# Nanobody changes against a DUF1993 domain-containing protein

Target, a DUF1993 domain-containing protein from Paraburkholderia panacisoli: MVFSLYDVSIPVMIRGLGIMSQYFEQASAFAAENNINPTVLVEARLAPDMLPLAGQVQRASDNAKGAIERLTGREMPSFPDNETTFADLQDRIKKTISLLEAVKPDEIKDSEDLHVEMRFGGVDNVLRRDTYALTFLLPSFFFHVTTMHNILRHNGLKIGKVDYIGALTRVEA

Starting nanobody, numbered sequentially along the chain: QVQLQESGGGLVQPGGSLRLSCAASGSVSSIDTLGWYRQPPGKQREWVATINYKDKIDYADSVKGRFAISRDNAKNTVYLQMNDLKPEDTAVYYCNAKGDSWQSWGQGTQVTVSS

Modelled complex:
């Protein structure tokens, strides 16, 4: 079995964004049942200098948009970080998924001669595409998905690894 | 860590102008985005404008055409030029810096627009 750069990036991030969307459905139900203003959850964070829940969604969305730009050369629309509600954040997730779904597999070339230019930690980097995808993109994207999970769990949602992993596509006997 | 210090707030008449400044210090090379937010009396903090490290600028619809964000990389300072000020622009204005997984806020500067 051979994986393309497309296989390890685009559908993987669509799935991760789907998990974030499901978390907002669960968070909305949790807030309603417990008479919690959803703004409390949107602004919740694990430490004073960490990004809040909204920021985790915004960074995951930006990781996905950045991957499209870097791997396909497409110019992506700007999404300002102005969301204040669960609905705003759900809209951002849906728009990001739509952008990912528009990417065709043949738009992402696997050539070792193609590089990614990106900035991280204040340092400009030039990476091979496979190094970018496997050592930066996926870890960074799921860092934010996991941080969203942990913010919600910390605030009382009864979610666990089963919710984070999501439904598995099983081989039938 | 990044520390932010705002200045330039004050009292101004409708139609007037102010220029806000925000000096960043500390780990400034790790800043990806600088921005301005404001908190009007009795309301939630709201986004105003951002400028990223590639000089990409975005504005809230309510301030487009009246406000201009800019920066001086040599001084690690971001500015907000506010023109044609209106009473609804009255707020505490906050500078914000964001990196990969962190953010920092200034203490805020008061802008009051009244006749």
């Amino acid at each position: 079995m051979v994986f393309s750069l497309y296989d390890v990036s685009i559908p993987v991030m669509i799935r991760g964004l789907g998990i974030m969307s499901q978390y907002f459905e669960q968070a909305s139900a949790f807030a309603a049942e417990n008479n919690i203003n959803p703004t409390v959850l949107v602004e919740a964070r694990l430490a004073p200098d960490m990004l809040p829940l909204a920021g985790q969604v915004q960074r995951a969305s930006d990781n996905a948009k950045g991957a499209i730009e870097r791997l396909t050369g497409r110019e992506m629309p700007s999404f300002p970080d102005n969301e204040t509600t669960f609905a705003d954040l759900q809209d951002r997730i849906k728009k990001t998924i739509s952008l990912l779904e528009a990417v065709k597999p043949d738009e992402i070339k696997d050539s070792e001669d193609l590089h990614v230019e990106m900035r991280f930690g204040g340092v400009d980097n030039v990476l091979r595409r496979d190094t970018y995808a496997l050592t930066f993109l996926l870890p960074s994207f799921f860092f934010h998905v996991t941080t969203m999970h942990n913010i919600l769990r910390h605030n009382g949602l009864k979610i666990g690894k089963v919710d984070y992993i999501g439904a598995l596509t099983r081989v039938e006997a | 860590q990044v520390q932010l210090q705002e200045s330039g707030g004050g009292l101004v008449q409708p139609g007037g102008s102010l220029r806000l400044s925000c000096a960043a210090s500390g780990s400034v090379s790790s800043i990806d985005t600088l921005g301005w937010y404001r908190q009007p009396p009795g309301k939630q903090r709201e986004w105003v404008a951002t400028i990223n490290y590639k000089d990409k600028i975005d504005y809230a619809d309510s301030v487009k055409g009246r406000f201009a964000i800019s920066r001086d990389n040599a001084k690690n300072t971001v500015y907000l030029q506010m023109n044609d000020l209106k009473p609804e622009d009255t707020a505490v204005y906050y500078c914000n810096a964001k990196g990969d997984s962190w953010q920092s806020w200034g203490q805020g500067t008061q802008v009051t627009v009244s006749s």

All structures and binding effects here are computed predictions, not experimental findings.

## S30L, Y53Q, W102M

Under S30L, Y53Q and W102M, predicted affinity moves sharply downward from the starting nanobody, which remains the current lead. The variant has no reliable placement on the target. Binder Y53 in CDR2 originally rests against target R119, whereas S30 in CDR1 and W102 in CDR3 only graze the surface. Losing two aromatic rings may matter, but their effects cannot be separated.

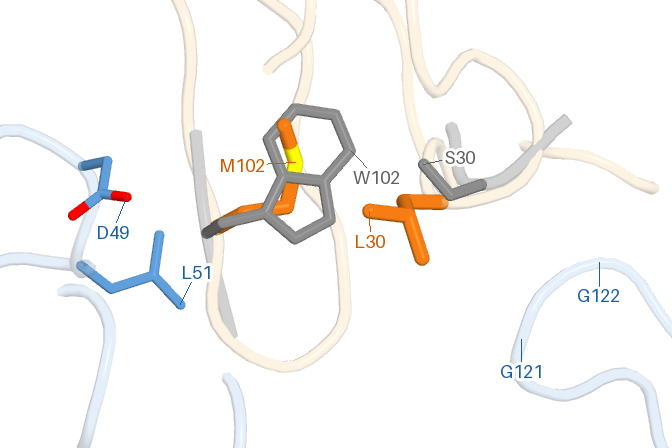
W102M and S30L, with old side chains gray, new ones orange, and target D49, L51, G121 and G122 blue. Dashes in these pictures mark polar contacts in a single prediction; only those that persist from model to model count as bonds in the text.

## Y53F, D100E, Q103E

In the Y53F, D100E, Q103E variant, the modelled interaction is roughly preserved, and the current lead stays. Binder F53 still lies against target R119, and E100 against target F120. In CDR3, E103 keeps its backbone hydrogen bond with target D49 and its contact with L51, adding a salt bridge to R45. These conservative changes appear tolerated together, though the new charge pair brings no net gain.

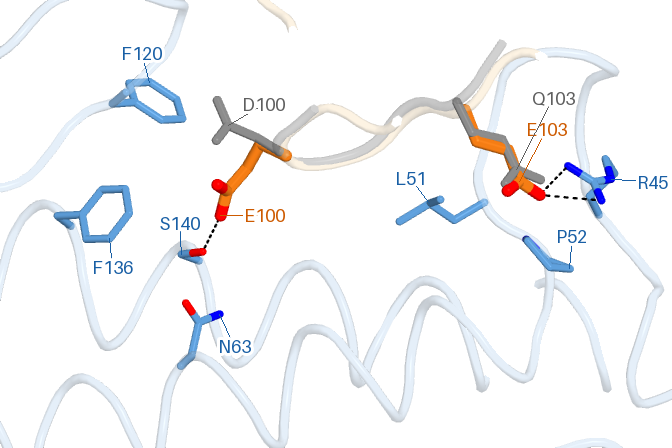
D100E and Q103E near target R45, L51 and F120.

## S29H, I31D, W102Y

With S29H, I31D and W102Y, predicted affinity falls far below the current lead, and no dependable binding arrangement emerges. In the lead, the backbone of binder S29 hydrogen-bonds to target R119, which I31 only brushes. Replacing hydrophobic I31 with a charge might disturb CDR1, although the smaller ring at 102 could also contribute.

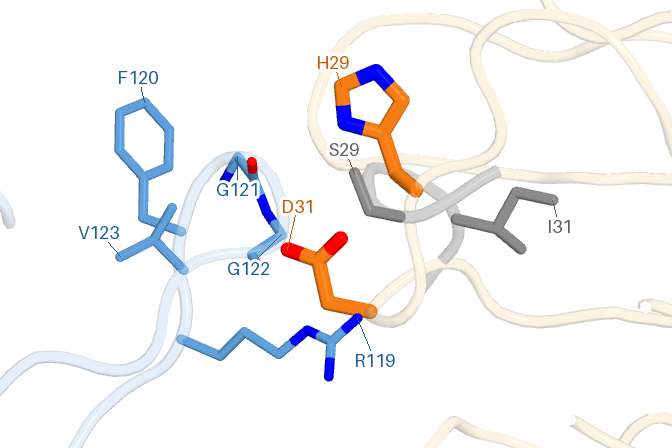
I31D and S29H overlaid on the earlier pose, near target R119 to V123.

## K98Y, D100I, Q103N

Under K98Y, D100I and Q103N, all in CDR3, computed affinity drops steeply, and the binder's position becomes uncertain. The design removes the salt bridge from binder K98 to target D81, puts a branched hydrophobe where D100 meets target F120, and shortens the side chain lying on target L51. Any relief from removing K98's positive charge near target R59 seems insufficient.

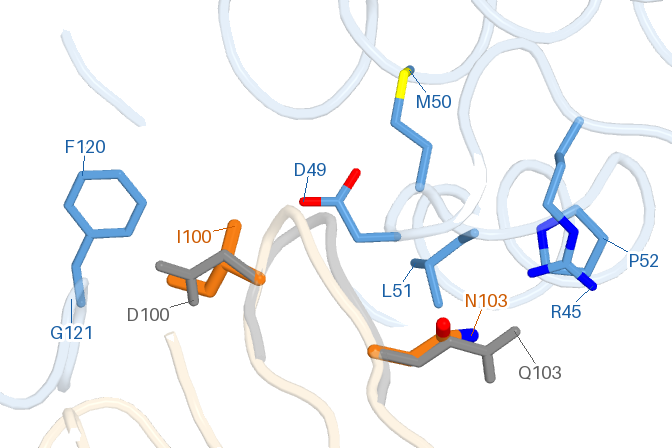
D100I and Q103N overlaid on the earlier pose, near target D49, L51 and F120.

## S30E, D32R, S101D

In the S30E, D32R, S101D variant, the predicted interaction is greatly strengthened, and this becomes the current lead. Binder D32 hardly reached target R119, but the longer R32 hydrogen-bonds to its backbone, despite sitting near the like charge of target R70. Binder D101 lies against target F143 as serine did, and E30 still only skims target G121 and G122. The arginine's bond is a plausible contributor, though no change is tested alone.

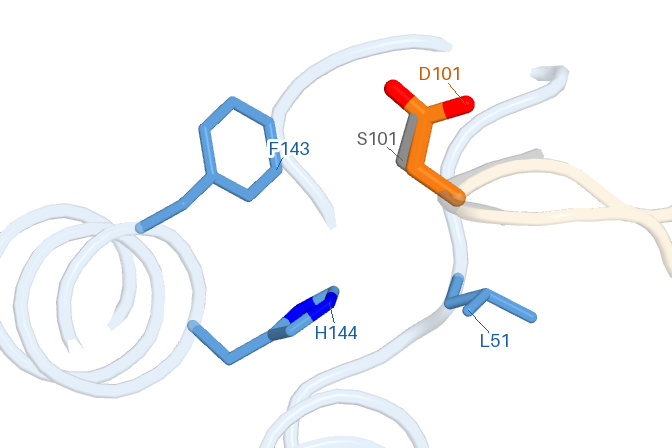
S101D beside target L51, F143 and H144.

## S29A, D100N, D101E

With S29A, D100N and D101E, modelled affinity is much lower than the current lead's. Binder N100 stays against target F120 but loses the hydrogen bond that D100 makes to the target G121 backbone. It gains a backbone bond to target H144, and E101 gains one with target L51, while position 29 remains marginal. Those additions do not compensate, suggesting that the charge or length of the paired aspartates matters.

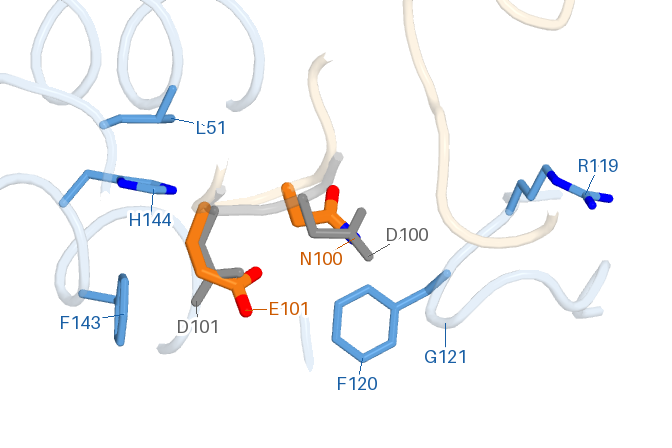
D100N and D101E among target L51, F120, G121, F143 and H144.

## D58Y, D100E, Q103N

Under D58Y, D100E and Q103N, predicted affinity declines markedly, and the binder shifts on the target. In CDR2, Y58 trades a hydrogen bond to target S78 for simple packing. Binder E100 reaches target F136 but loses the G121 bond, and N103 loses the backbone bond with target D49. Binder D101 also leaves target F143. Since E100 was tolerated earlier, the other changes or the combination may be responsible.

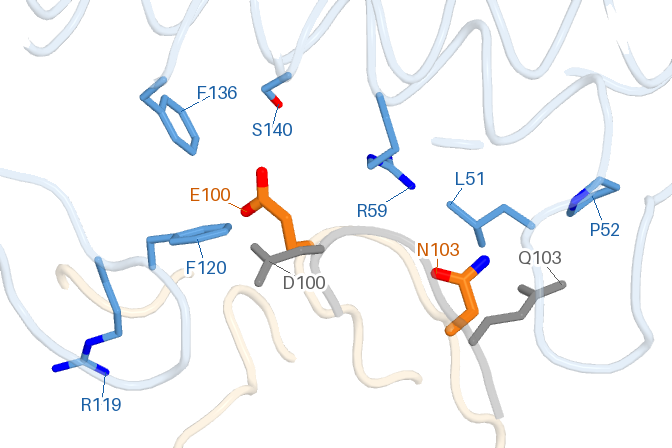
D100E and Q103N near target L51, F120 and F136.

## S29F, E30N, K98Y

In the S29F, E30N, K98Y variant, the computed interaction is greatly weakened. Binder F29 and N30 make only glancing contact with the target's glycine loop. Binder Y98 rests on target R59 and hydrogen-bonds to D81, replacing lysine's salt bridge to D81 and its contact with target L51. Both designs containing K98Y fare poorly, so a flexible lysine may fit here better than a rigid ring.

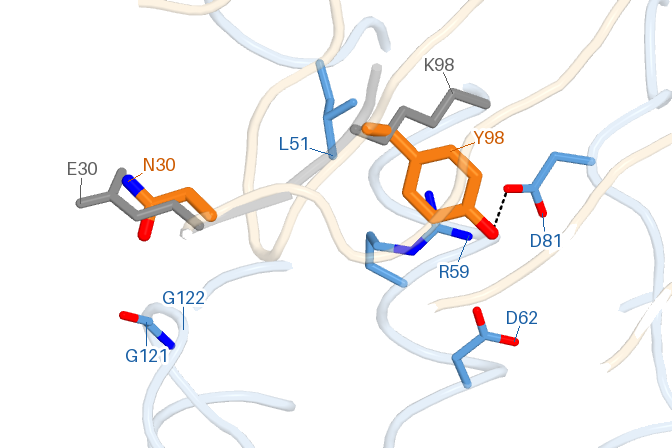
K98Y and E30N with target L51, R59, D81, G121 and G122.

## S29Q, E30D, D101S

With S29Q, E30D and D101S, predicted affinity decreases substantially, and the current lead is kept. Binder Q29 and D30 stay at the edge of the interface. The restored S101 still meets target F143, but neighboring D100 loses its bond to the target G121 backbone. Aspartate at 101 may help hold CDR3 in shape, an inference that its direct contacts cannot confirm.

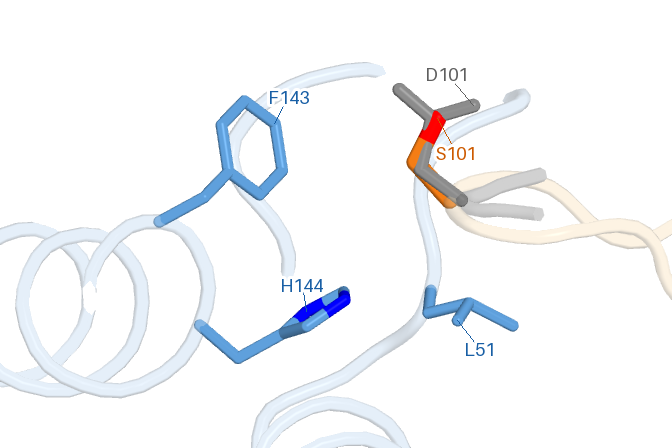
D101S next to target L51, F143 and H144.

## S29N, E30H, D58H

Under S29N, E30H and D58H, predicted affinity moves upward, making this the current lead, with R32 and D101 carried along. Binder N29 turns a faint contact into hydrogen bonds, from its backbone to target R119 and to the backbone of target G122. Binder H30 settles against target G121 and G122, where the lack of side chains plausibly leaves room for a flat ring.

Binder H58 gives up the hydrogen bond to target S78 and instead lies across S78 and P80. Binder K98 loses both its salt bridge to target D81 and its close approach to target R59, so that bridge appears dispensable.

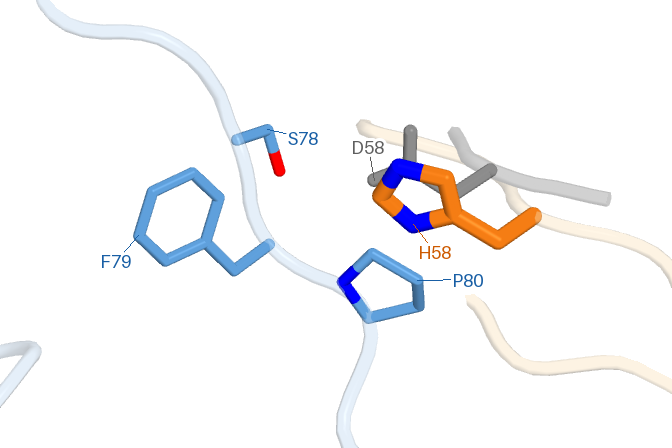
D58H alongside target S78, F79 and P80.

## Y53W, G99R, D100Y

In the Y53W, G99R, D100Y variant, the modelled interaction is far weaker than the current lead's, and no trustworthy complex is found. All three changes add bulk. Binder G99 in CDR3 sits just off target L51 and R59, so arginine could bring crowding and charge repulsion. Larger rings may also fit poorly where binder Y53 meets target R119 and D100 meets target F120.

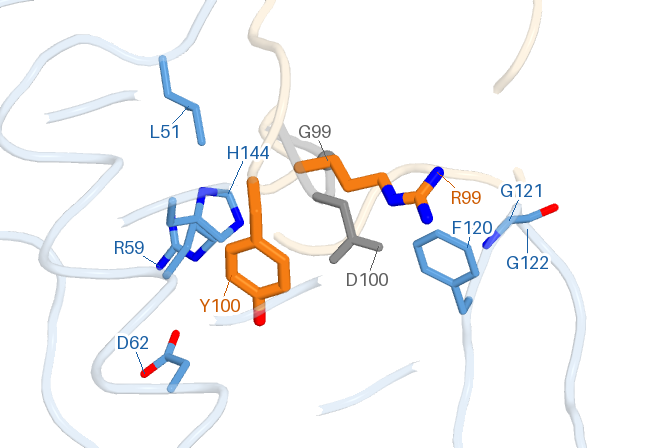
D100Y and G99R overlaid on the earlier pose, near target L51, R59 and F120.

## H30S, H58D, Q103R

With H30S, H58D and Q103R, computed affinity falls a long way, and the binder sits differently. Binder S30 loses the close fit against the target glycines, and D58 regains its bond to target S78 but leaves P80. Binder R103 hydrogen-bonds to target Q58 while losing the backbone bond with target D49. The binder's N29 bond to target R119 and D101 contact with target F143 also disappear, suggesting that new contacts poorly replace the established ones.

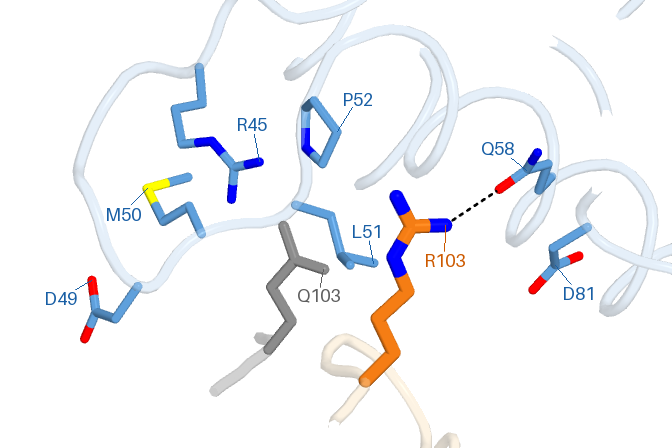
Q103R near target R45, D49, L51 and Q58.

## H30F, D100T, D101L

Under H30F, D100T and D101L, predicted affinity drops sharply, with no credible placement of the binder. In the lead, binder D100 lies on target F120, while D101 lies on F143 and shares a backbone bond with L51. Greasier residues might seem suited to these neighbors, but the result hints that the aspartates supply more than packing. The loss of histidine's polar ring at 30 may also contribute.

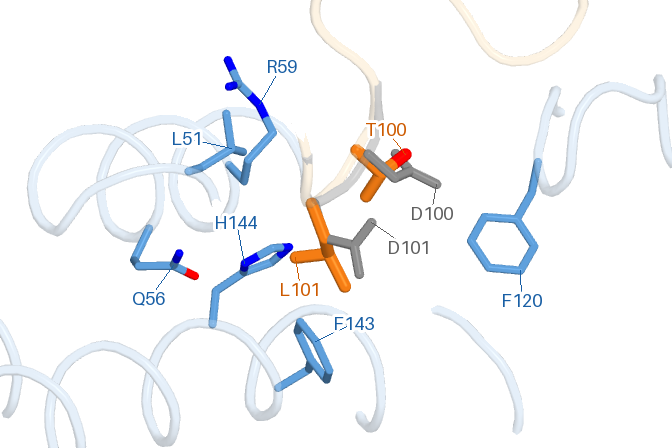
D101L and D100T overlaid on the earlier pose, near target L51, F120 and F143.

## H30S, D100E, W102F

In the H30S, D100E, W102F variant, the predicted interaction is weakened, and the current lead stays. Binder S30 has no persistent target contact, and adjacent N29 loses its backbone bond to target R119. Binder E100 still meets target F120, and F102, like tryptophan, only brushes target D49 and L51. Both H30S designs lose that N29 bond, so histidine may help position CDR1.

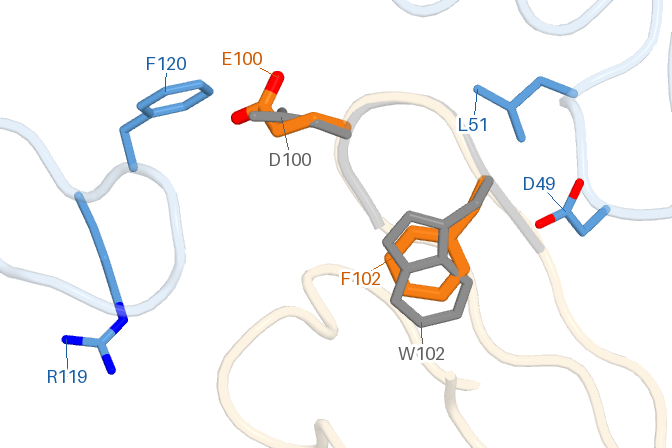
D100E and W102F with target D49, L51, R119 and F120.

## N29P, Y53F, K56R

With N29P, Y53F and K56R, modelled affinity is far below the current lead's. Binder P29, which has no backbone NH to donate, loses the bonds to target R119 and G122. Binder F53 and R32 lose their hold on target R119, and D100 leaves target F120. In CDR2, R56 gains a salt bridge to target E75 and closer contact with S78, apparently too little to offset this. Y53F was tolerated earlier, making proline a likelier cause.

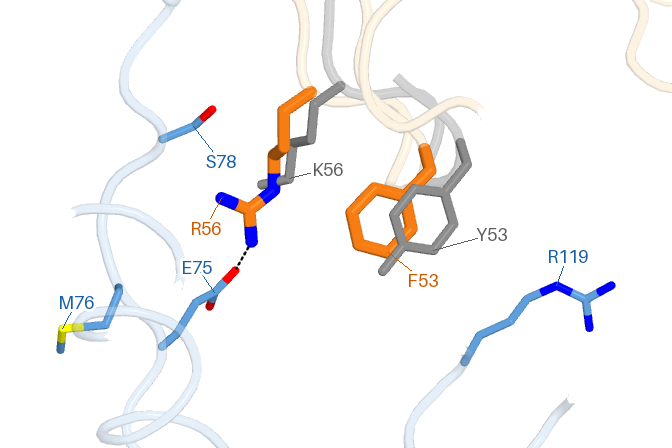
K56R and Y53F near target E75, S78 and R119.

## N29S, G99D, D100G

Under N29S, G99D and D100G, computed affinity moves steeply downward, and the binding geometry is unresolved. The changes remove the asparagine that bonds to target G122 and the side chain resting on target F120. Moving the aspartate to binder position 99 might complement target R59, but it also replaces a glycine whose flexibility CDR3 may need.

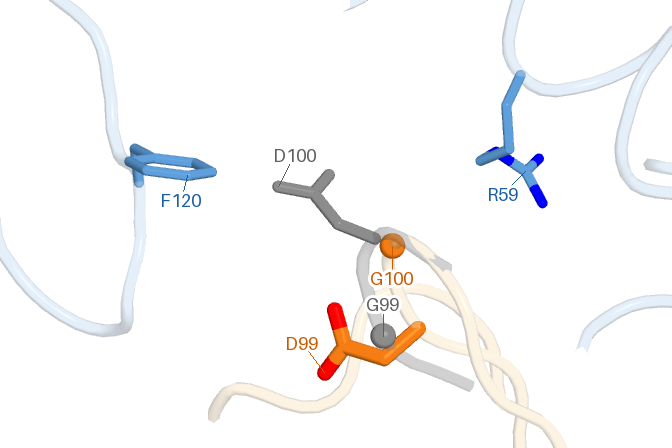
D100G and G99D overlaid on the earlier pose, near target R59 and F120.

## Y53F, D101S, Q103N

In the Y53F, D101S, Q103N variant, the predicted interaction is severely weakened, and no convincing complex forms. The lead's Y53 meets target R119, while its D101 and Q103 make backbone bonds with target L51 and D49, respectively. D101S and Q103N have each appeared in other large losses, which casts suspicion on the CDR3 changes without isolating either.

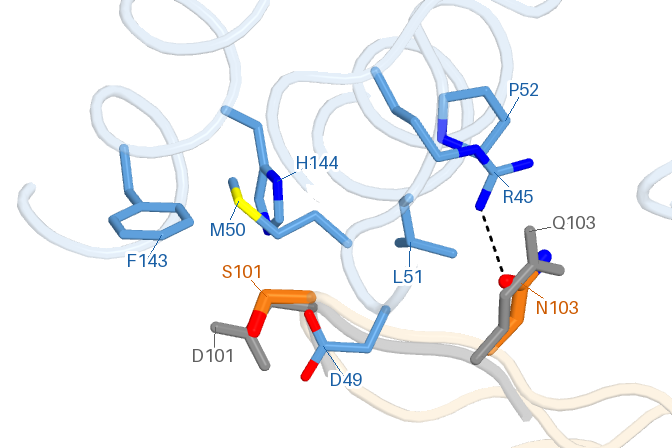
Q103N and D101S overlaid on the earlier pose, near target D49, L51 and F143.

## The resulting nanobody

The best design comes from S29N, E30H and D58H, and differs from the start by S29N, S30H, D32R, D58H and S101D. Its predicted binding is much stronger than the starting nanobody's, and its interface is modelled with confidence.

Final sequence: QVQLQESGGGLVQPGGSLRLSCAASGSVNHIRTLGWYRQPPGKQREWVATINYKDKIHYADSVKGRFAISRDNAKNTVYLQMNDLKPEDTAVYYCNAKGDDWQSWGQGTQVTVSS

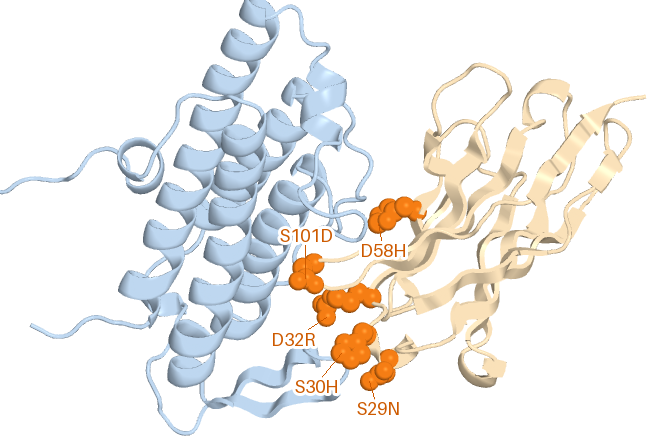
The whole final complex, with the target pale blue, the binder pale orange, and side chains that differ from the start as orange spheres.

## What this target wants

The predictions favor a binder that grips target R119 to G122, largely through hydrogen bonds involving backbone atoms. That means asparagine at binder position 29, a compact polar ring such as histidine at 30, a long hydrogen-bond donor such as arginine at 32, and an aromatic residue at 53. Histidine at 58 and framework W47 cover the target loop containing S78, P80 and N82.

In CDR3, the predictions favor lysine at 98 against target L51, glycine at 99, an acidic residue at 100 against target F120, and aspartate at 101 against target F143. Glutamine at 103 maintains the backbone bond with target D49, and glutamate appears tolerated there.

Changes to avoid are proline at binder position 29, tyrosine at 98, charged residues at 99, uncharged residues at 100 or 101, and asparagine or arginine at 103. Replacing W102 never accompanies a gain, although its slight contacts do not explain why. Added salt bridges at target R45 or E75 come with no predicted net benefit. Every design combines several changes, so each single-position preference remains an inference.